# Fitting a nanobody to GALT6

This site on the Arabidopsis thaliana hydroxyproline O-galactosyltransferase GALT6 mixes charged and polar groups with aliphatic and aromatic side chains. A binder must cover nonpolar surface without stranding the neighbouring charges away from water or a partner.

Target sequence: NIMELPCGLTLGSHITVVGKPRAAHSEKDPKISMLKEGDEAVKVSQFKLELQGLKAVEGEEPPRILHLNPRLKGDWSGKPVIEQNTCYRMQWGSAQRCEGWRSRDDEETVDGQVKCEKWARDDSITSKEEESSKAASWWLSRLIGRSKKVTVEWPFPFTVDKLFVLTLSAGLEGYHVSVDGKHVTSFPYRTGFTLEDATGLTINGDIDVHSVFAG

Starting nanobody: QLQLQESGPGLVKPSETLSLTCTVSGGSISSGGYYWGWIRQPPGKGLEWIGHIDYSGSTYYNPSLENRVTISVDTSKNQFSLKLSSVTAADTAVYYCARGRYDSWNDVLFDYRGQGTLVTVSS

Predicted starting complex, target first:
Amino acid sequence: NIMELPCGLTLGSHITVVGKPRAAHSEKDPKISMLKEGDEAVKVSQFKLELQGLKAVEGEEPPRILHLNPRLKGDWSGKPVIEQNTCYRMQWGSAQRCEGWRSRDDEETVDGQVKCEKWARDDSITSKEEESSKAASWWLSRLIGRSKKVTVEWPFPFTVDKLFVLTLSAGLEGYHVSVDGKHVTSFPYRTGFTLEDATGLTINGDIDVHSVFAG
Amino acid sequence: QLQLQESGPGLVKPSETLSLTCTVSGGSISSGGYYWGWIRQPPGKGLEWIGHIDYSGSTYYNPSLENRVTISVDTSKNQFSLKLSSVTAADTAVYYCARGRYDSWNDVLFDYRGQGTLVTVSS
Repeated sequence: NIMELPCGLTLGSHITVVGKPRAAHSEKDPKISMLKEGDEAVKVSQFKLELQGLKAVEGEEPPRILHLNPRLKGDWSGKPVIEQNTCYRMQWGSAQRCEGWRSRDDEETVDGQVKCEKWARDDSITSKEEESSKAASWWLSRLIGRSKKVTVEWPFPFTVDKLFVLTLSAGLEGYHVSVDGKHVTSFPYRTGFTLEDATGLTINGDIDVHSVFAG
Repeated sequence: QLQLQESGPGLVKPSETLSLTCTVSGGSISSGGYYWGWIRQPPGKGLEWIGHIDYSGSTYYNPSLENRVTISVDTSKNQFSLKLSSVTAADTAVYYCARGRYDSWNDVLFDYRGQGTLVTVSS
């Protein structure tokens, strides 16, 4: 699945992907699981959406300006995550991992958006984070008469066999990803790449792609 | 902080064996989940993967070089090495050692790389 971007992207551009994640399957050596000698195999469901750019040198692979990798099953953490990165000249940059909690308030935002939105995780993990942060929050919710917690947590944005609509948009400070109309991640531009450098889009993995369009 | 440092002769005569060592500090070469490899960049050309050795001890080599390449590990010194036999002027390049994990699709990609060392093949 490839879309060509002959003039690259510009500020305000967006790409829409309609797709459906596939069920988990066994892989021989699932690298995202970090299996050790003697560990049993795990099942994997994941896909990647990548913006490709201009080669540094003839004969090299195009850089992956944005590598967006939702992992529905199989990540080493045991939980669904979304990992994002850049790969240039055979070398990954620093990964941005969205693990189901909102990025901290003291982190830089991207066009006023958090880098990682919160979604539902294993209840035990969610409960611990919510308890530590809820002391004031629950008090305020009771004071103003609102029901506590269901409105704060969202499910992981991707569900096996369920169609999703993903929008990738180019903001002033970075890329913004929304799924089914809700912001999920934002990825700051990395040094050395401009929007005009994004010349193609690829989508691969455990996904059935139904449509891809710009606009 | 993980660091990788290449060492070895910068000049090698044609037909001889190029031998480089990578010393790893700030991490253990025995840690599971990683592989340790060599890449090079000949003058005016792009980066070329040479080969790597994974945590199980398996070696993987670029088919264009596989008859001439040996990569090995010395865990007691936290080092891994490259030997490239029967060199010619075409093997002149900057050589880098690197650590990586496969991406999910088994592309050979690295997350740390040494500063590089120039090896010139000249008579």

All structures and interface effects described here are computed, not measured. Numbering runs sequentially along each chain rather than by an antibody scheme, and residues belong to the binder unless labelled as the target's. Each mutant is compared with its parent, the best design so far.

Initially, CDR3 supplies most contacts, including backbone hydrogen bonds from F110 to target M90 and W92. The framework meets target E60, R89 and M90.

## Around the target's basic patch

Problem: S104 hydrogen-bonds to target Q46, and D107 forms a salt bridge with target R64. What do S104→E and D107→E do?

Solution: The mutant is strongly disfavored by the calculation. It cannot be placed reliably, so contacts offer no explanation.

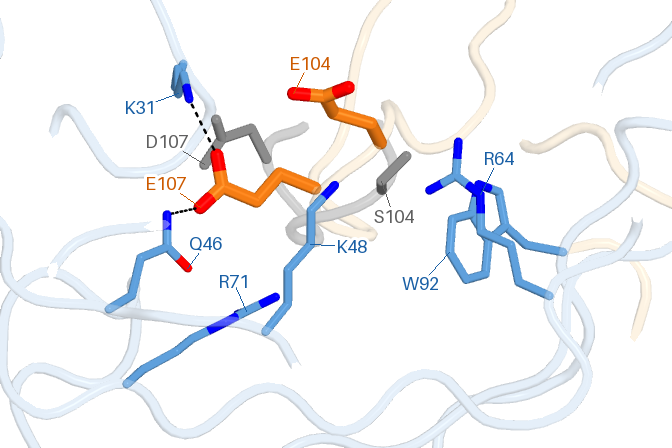
S104→E and D107→E, with old side chains gray, new ones orange and target residues, including Q46 and R64, blue. Each close-up shows one of several predicted models, with close polar atoms joined by dashes; the text goes by what most predictions agree on, which may be fewer bonds.

Problem: R101 in CDR3 rests against target M34, while D107 pairs with target R64. How does R101→W fare with D107→E?

Solution: The pair is predicted to be neutral, and the parent stays. W101 still covers target M34, and E107 bridges target K48 and R64. D103 loses its own salt bridge to target R64, which may cancel the gain.

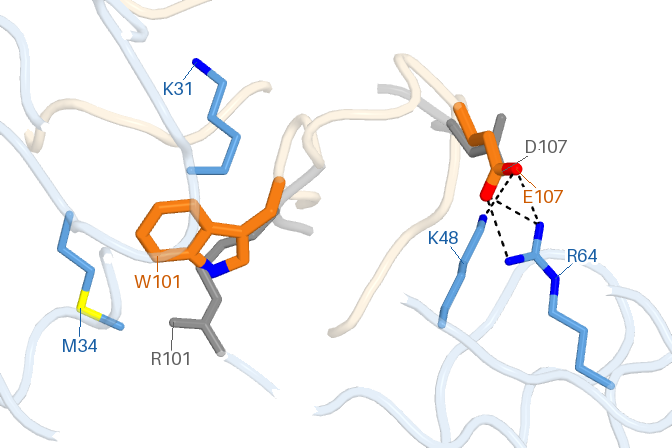
R101→W and D107→E with target M34, K48 and R64.

Problem: S58 in CDR2 has no steady partner. What happens when S58→Y accompanies D107→E at the bridge to target R64?

Solution: Predicted affinity falls sharply. No trustworthy binding arrangement emerges, leaving the cause unclear.

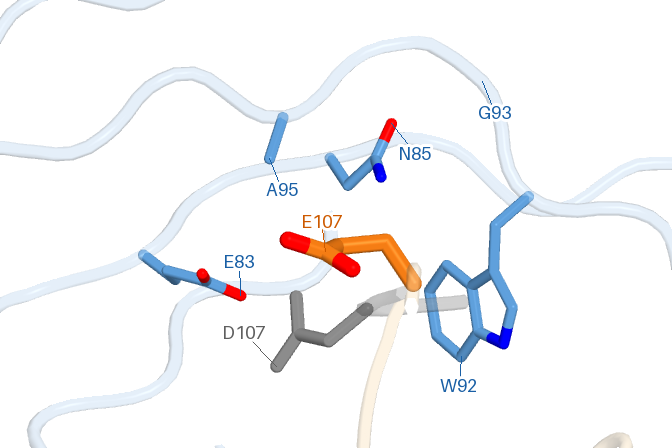
D107→E with target E83, N85 and W92.

Problem: V108 in CDR3 grazes target M90, and D107 pairs with target R64. What follows from D107→E with V108→Y?

Solution: Predicted binding is slightly stronger, and this mutant becomes the parent. Y108 remains marginal to the interface, while E107 reaches target K48 as well as R64. Glutamate's extra methylene plausibly lets its carboxylate serve both positive charges, although neither substitution is tested alone.

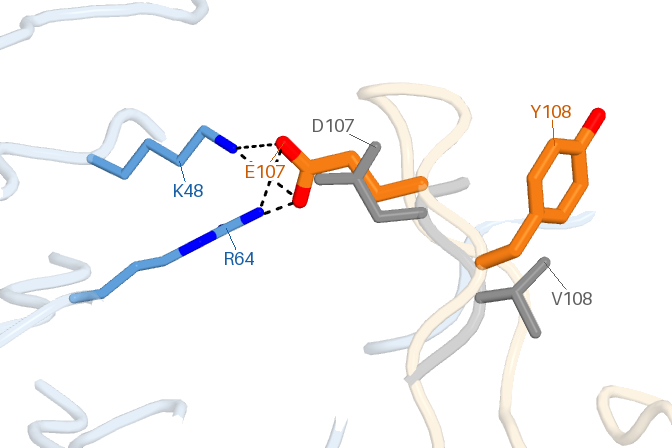
D107→E and V108→Y with target K48 and R64.

## The middle of CDR3

Problem: Y102 and D103 now brush target K31, and Y108 brushes target M90. What is the effect of Y102→T, D103→Y and Y108→V?

Solution: The modelled interface deteriorates. The binder shifts, with Y103 lying against target R71 and W76 and T102 skimming the target loop from K31 to M34. S104 loses its hydrogen bond to target Q46, so the new packing may come at the cost of the original fit.

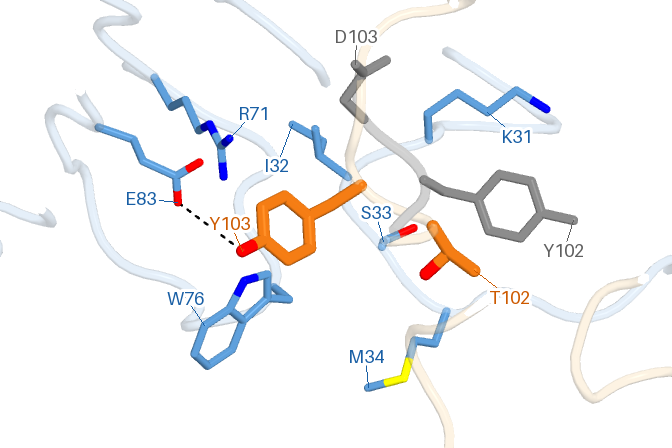
Y102→T and D103→Y with target K31, M34, R71 and W76.

Problem: S104 hydrogen-bonds to target Q46, while D103 and Y108 lightly touch target K31 and M90, respectively. How do D103→Y, S104→D and Y108→V compare with the parent?

Solution: Predicted affinity is essentially unchanged, so none is kept. D104 retains the bond to target Q46 and adds others to the backbone of target K31 and I32. Y103 leans on target K31, and Y102 hydrogen-bonds to target H67 and N69. These gains may be offset as W49 loses packing with target M90, and W105 with target G205.

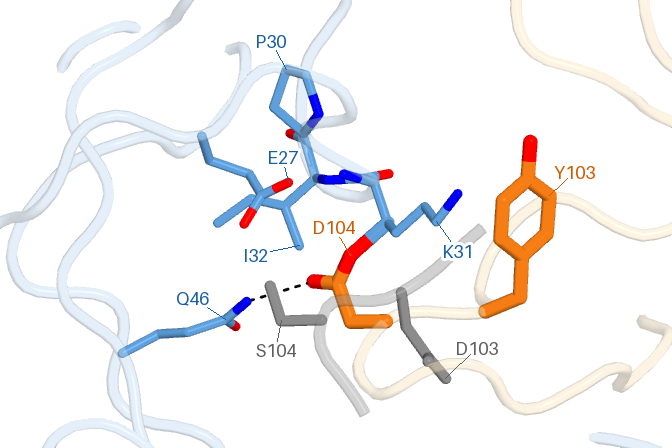
D103→Y and S104→D with target K31, I32 and Q46.

Problem: With S104 bonded to target Q46 and Y108 at the edge of target M90, what comes of S104→T and Y108→V?

Solution: Predicted affinity rises, giving a parent with T104, E107 and the original V108. Threonine keeps the hydrogen bond to target Q46 and also meets target V44. Its added methyl group is the likely contributor, since contact at position 108 stays slight.

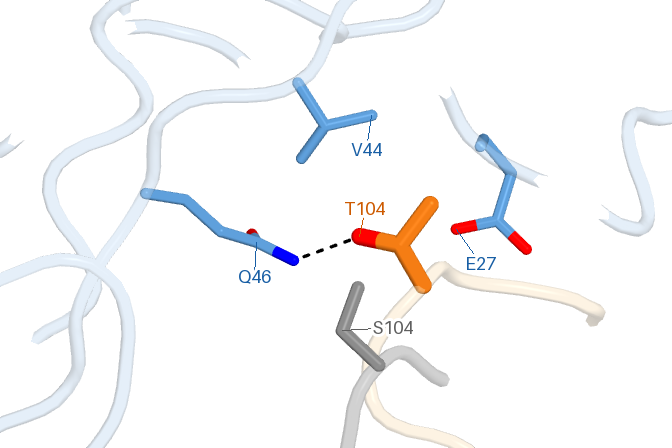
S104→T with target E27, V44 and Q46.

Problem: T104 contacts target V44 and Q46, and V108 grazes target M90. What do T104→S and V108→I do?

Solution: Predicted binding is probably weaker, and the parent stands. S104 hydrogen-bonds to target E27 and Q46 but leaves target V44, while I108 adds no firm contact. R101 gains packing with target M34 as Y102 loses it with target K31. The result hints that nonpolar contact at 104 is worth more than another polar bond.

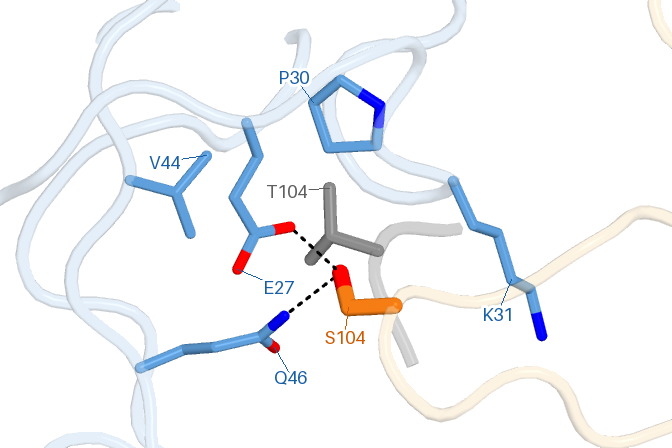
T104→S with target E27, V44 and Q46.

Problem: W105 lies against target Q46, F47, K48, N204 and G205, and both touches and hydrogen-bonds to target N69. T104 meets target V44 and Q46. How does W105→F fare with T104→S?

Solution: The pair is predicted to be deleterious. F105 retains only target Q46, F47 and K48, and S104 again trades target V44 for E27. New contacts, including hydrogen bonds from Y55 to target D29 and K36, do not compensate. Phenylalanine lacks tryptophan's breadth and ring NH, which may matter, but serine could share the responsibility.

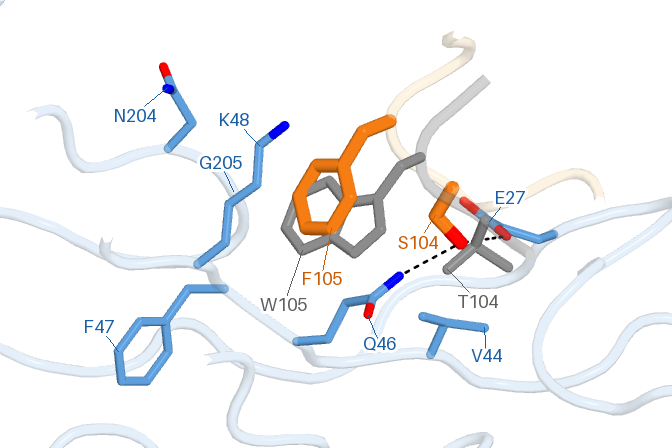
W105→F and T104→S with target V44, Q46, F47, K48, N204 and G205.

Problem: D103 skims target K31, and T104 engages target V44 and Q46. What results from D103→E and T104→P?

Solution: Predicted affinity falls. E103 hydrogen-bonds to target W92, but proline, having no hydroxyl, merely rests against target Q46. R101 gains a salt bridge to target E83 while approaching the like charge of target R71. That repulsion, the lost threonine contacts or proline's rigid backbone could each contribute.

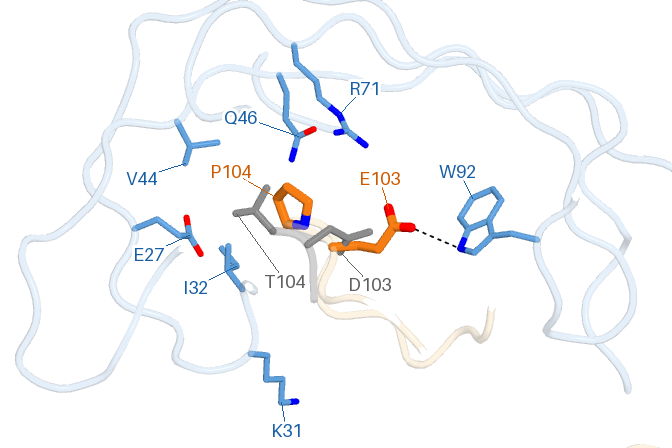
D103→E and T104→P with target V44, Q46, R71 and W92.

Problem: R101 only just reaches target W76, while T104 sits against target V44 and Q46. What about R101→Y with T104→S?

Solution: Predicted binding is much weaker, with no dependable placement to explain why. Because tryptophan at 101 is tolerated in an earlier mutant, this does not establish a rule against aromatic rings there.

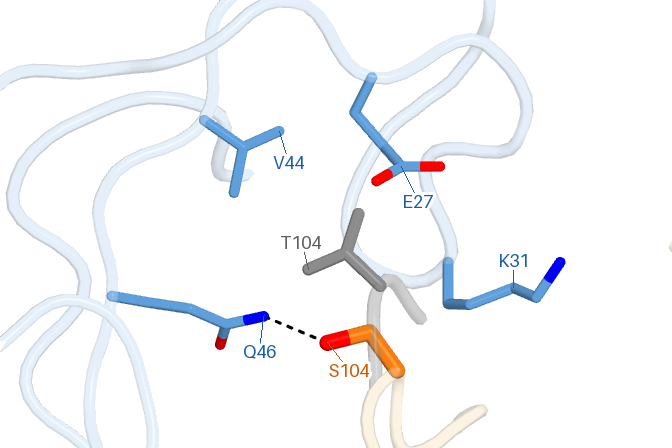
T104→S with target E27, K31, V44 and Q46.

## CDR3 and the neighbouring loops

Problem: G32 in CDR1 and N106 in CDR3 lack steady partners, Y55 in CDR2 brushes target P30 and K31, and T104 contacts target V44 and Q46. What do G32→R, Y55→H, T104→F and N106→Q do together?

Solution: The modelled interface improves, and all four pass into the parent. F104 nestles among target E27, I32, V42 and V44, while the backbone of D103 hydrogen-bonds to target Q46. R32 lies against target K36, R101 against target W76 and Y102 against target I32. Q106 scarcely reaches target E27, and H55 makes no steady contact. Covering a largely aliphatic patch with a phenyl ring is a plausible explanation, though no substitution is isolated.

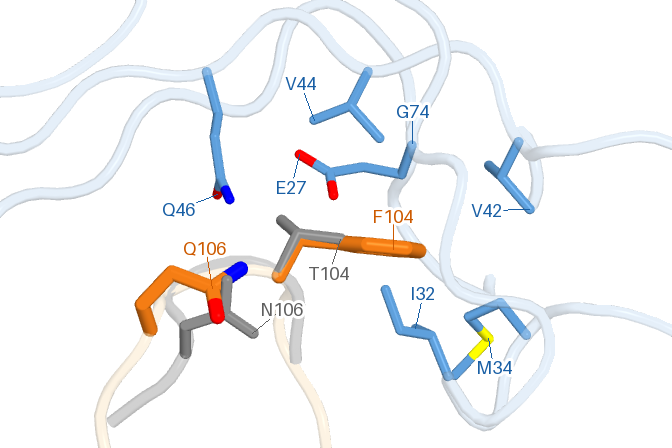
T104→F and N106→Q with target E27, I32, V42 and V44.

Problem: W105 hydrogen-bonds to target Q46 and spreads across target F47, K48, N204 and G205. E107 bridges target K48 and R64. What follows from W105→F with E107→W?

Solution: The calculation heavily disfavors this mutant and finds no convincing placement. Shrinking the ring while removing the acidic partner of target K48 and R64 may undermine neighbouring anchors, but the effects cannot be separated.

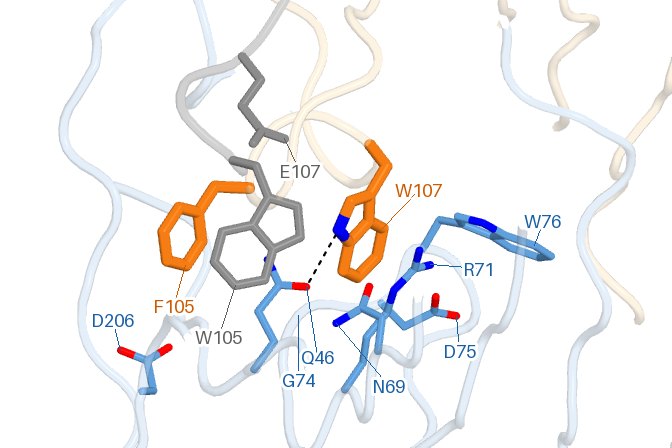
W105→F and E107→W with target Q46, N69, R71 and W76.

Problem: G33 in CDR1 makes no lasting contact with the target. What does G33→S do?

Solution: The substitution is predicted to be neutral and is not kept. Serine also finds no steady partner, which probably explains the indifference.

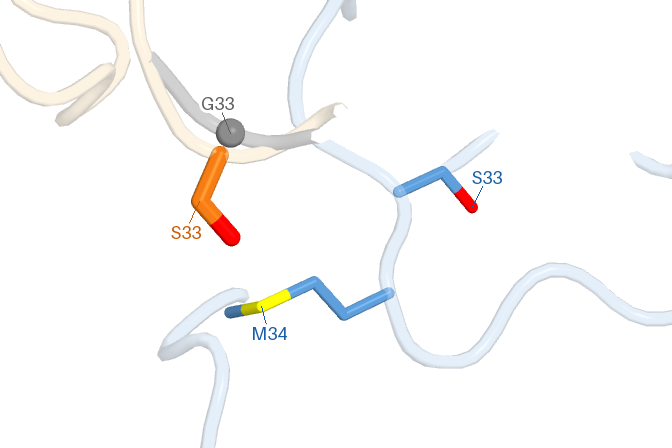
Binder G33→S with target S33 and M34.

## The whole interface

The best design carries G32→R, Y55→H, T104→F, N106→Q and D107→E. Its interface is modelled with confidence, and its predicted binding is far stronger than the starting nanobody's.

Final sequence: QLQLQESGPGLVKPSETLSLTCTVSGGSISSRGYYWGWIRQPPGKGLEWIGHIDHSGSTYYNPSLENRVTISVDTSKNQFSLKLSSVTAADTAVYYCARGRYDFWQEVLFDYRGQGTLVTVSS

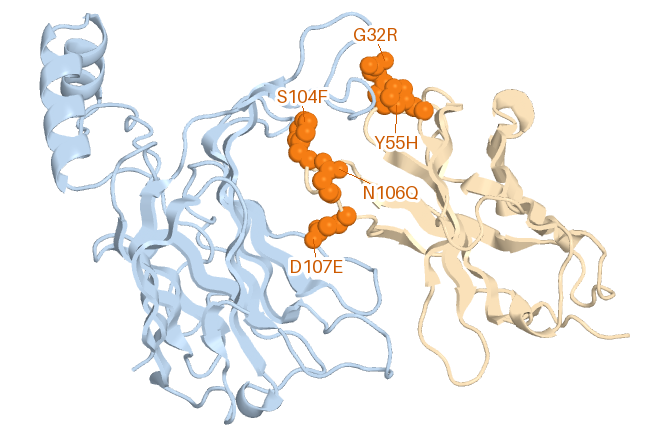
The final complex, with the target pale blue, the binder pale orange and side chains that differ from the start as orange spheres.

The predictions favor a CDR3 that combines aromatic packing with a well-placed negative charge. Position 104 suits phenylalanine against target I32, V42 and V44, with other binder groups hydrogen-bonding to target Q46. Position 105 suits tryptophan's broad ring, and 107 suits glutamate, long enough to reach both target K48 and R64.

L109 and F110 hold the region around target M90 and W92, supported by framework I39, Q41 and L47. These contacts appear in both the starting and final designs, although no mutant tests them. Positions 33 and 108 offer little contact with the residues tried.

The calculations disfavor combinations that shrink W105, remove the acid at 107, place glutamate or proline at 104, or put tyrosine at 58 or 101. Each warning comes from substitutions made together. More broadly, they suggest avoiding extra hydrogen bonds bought at the expense of existing packing.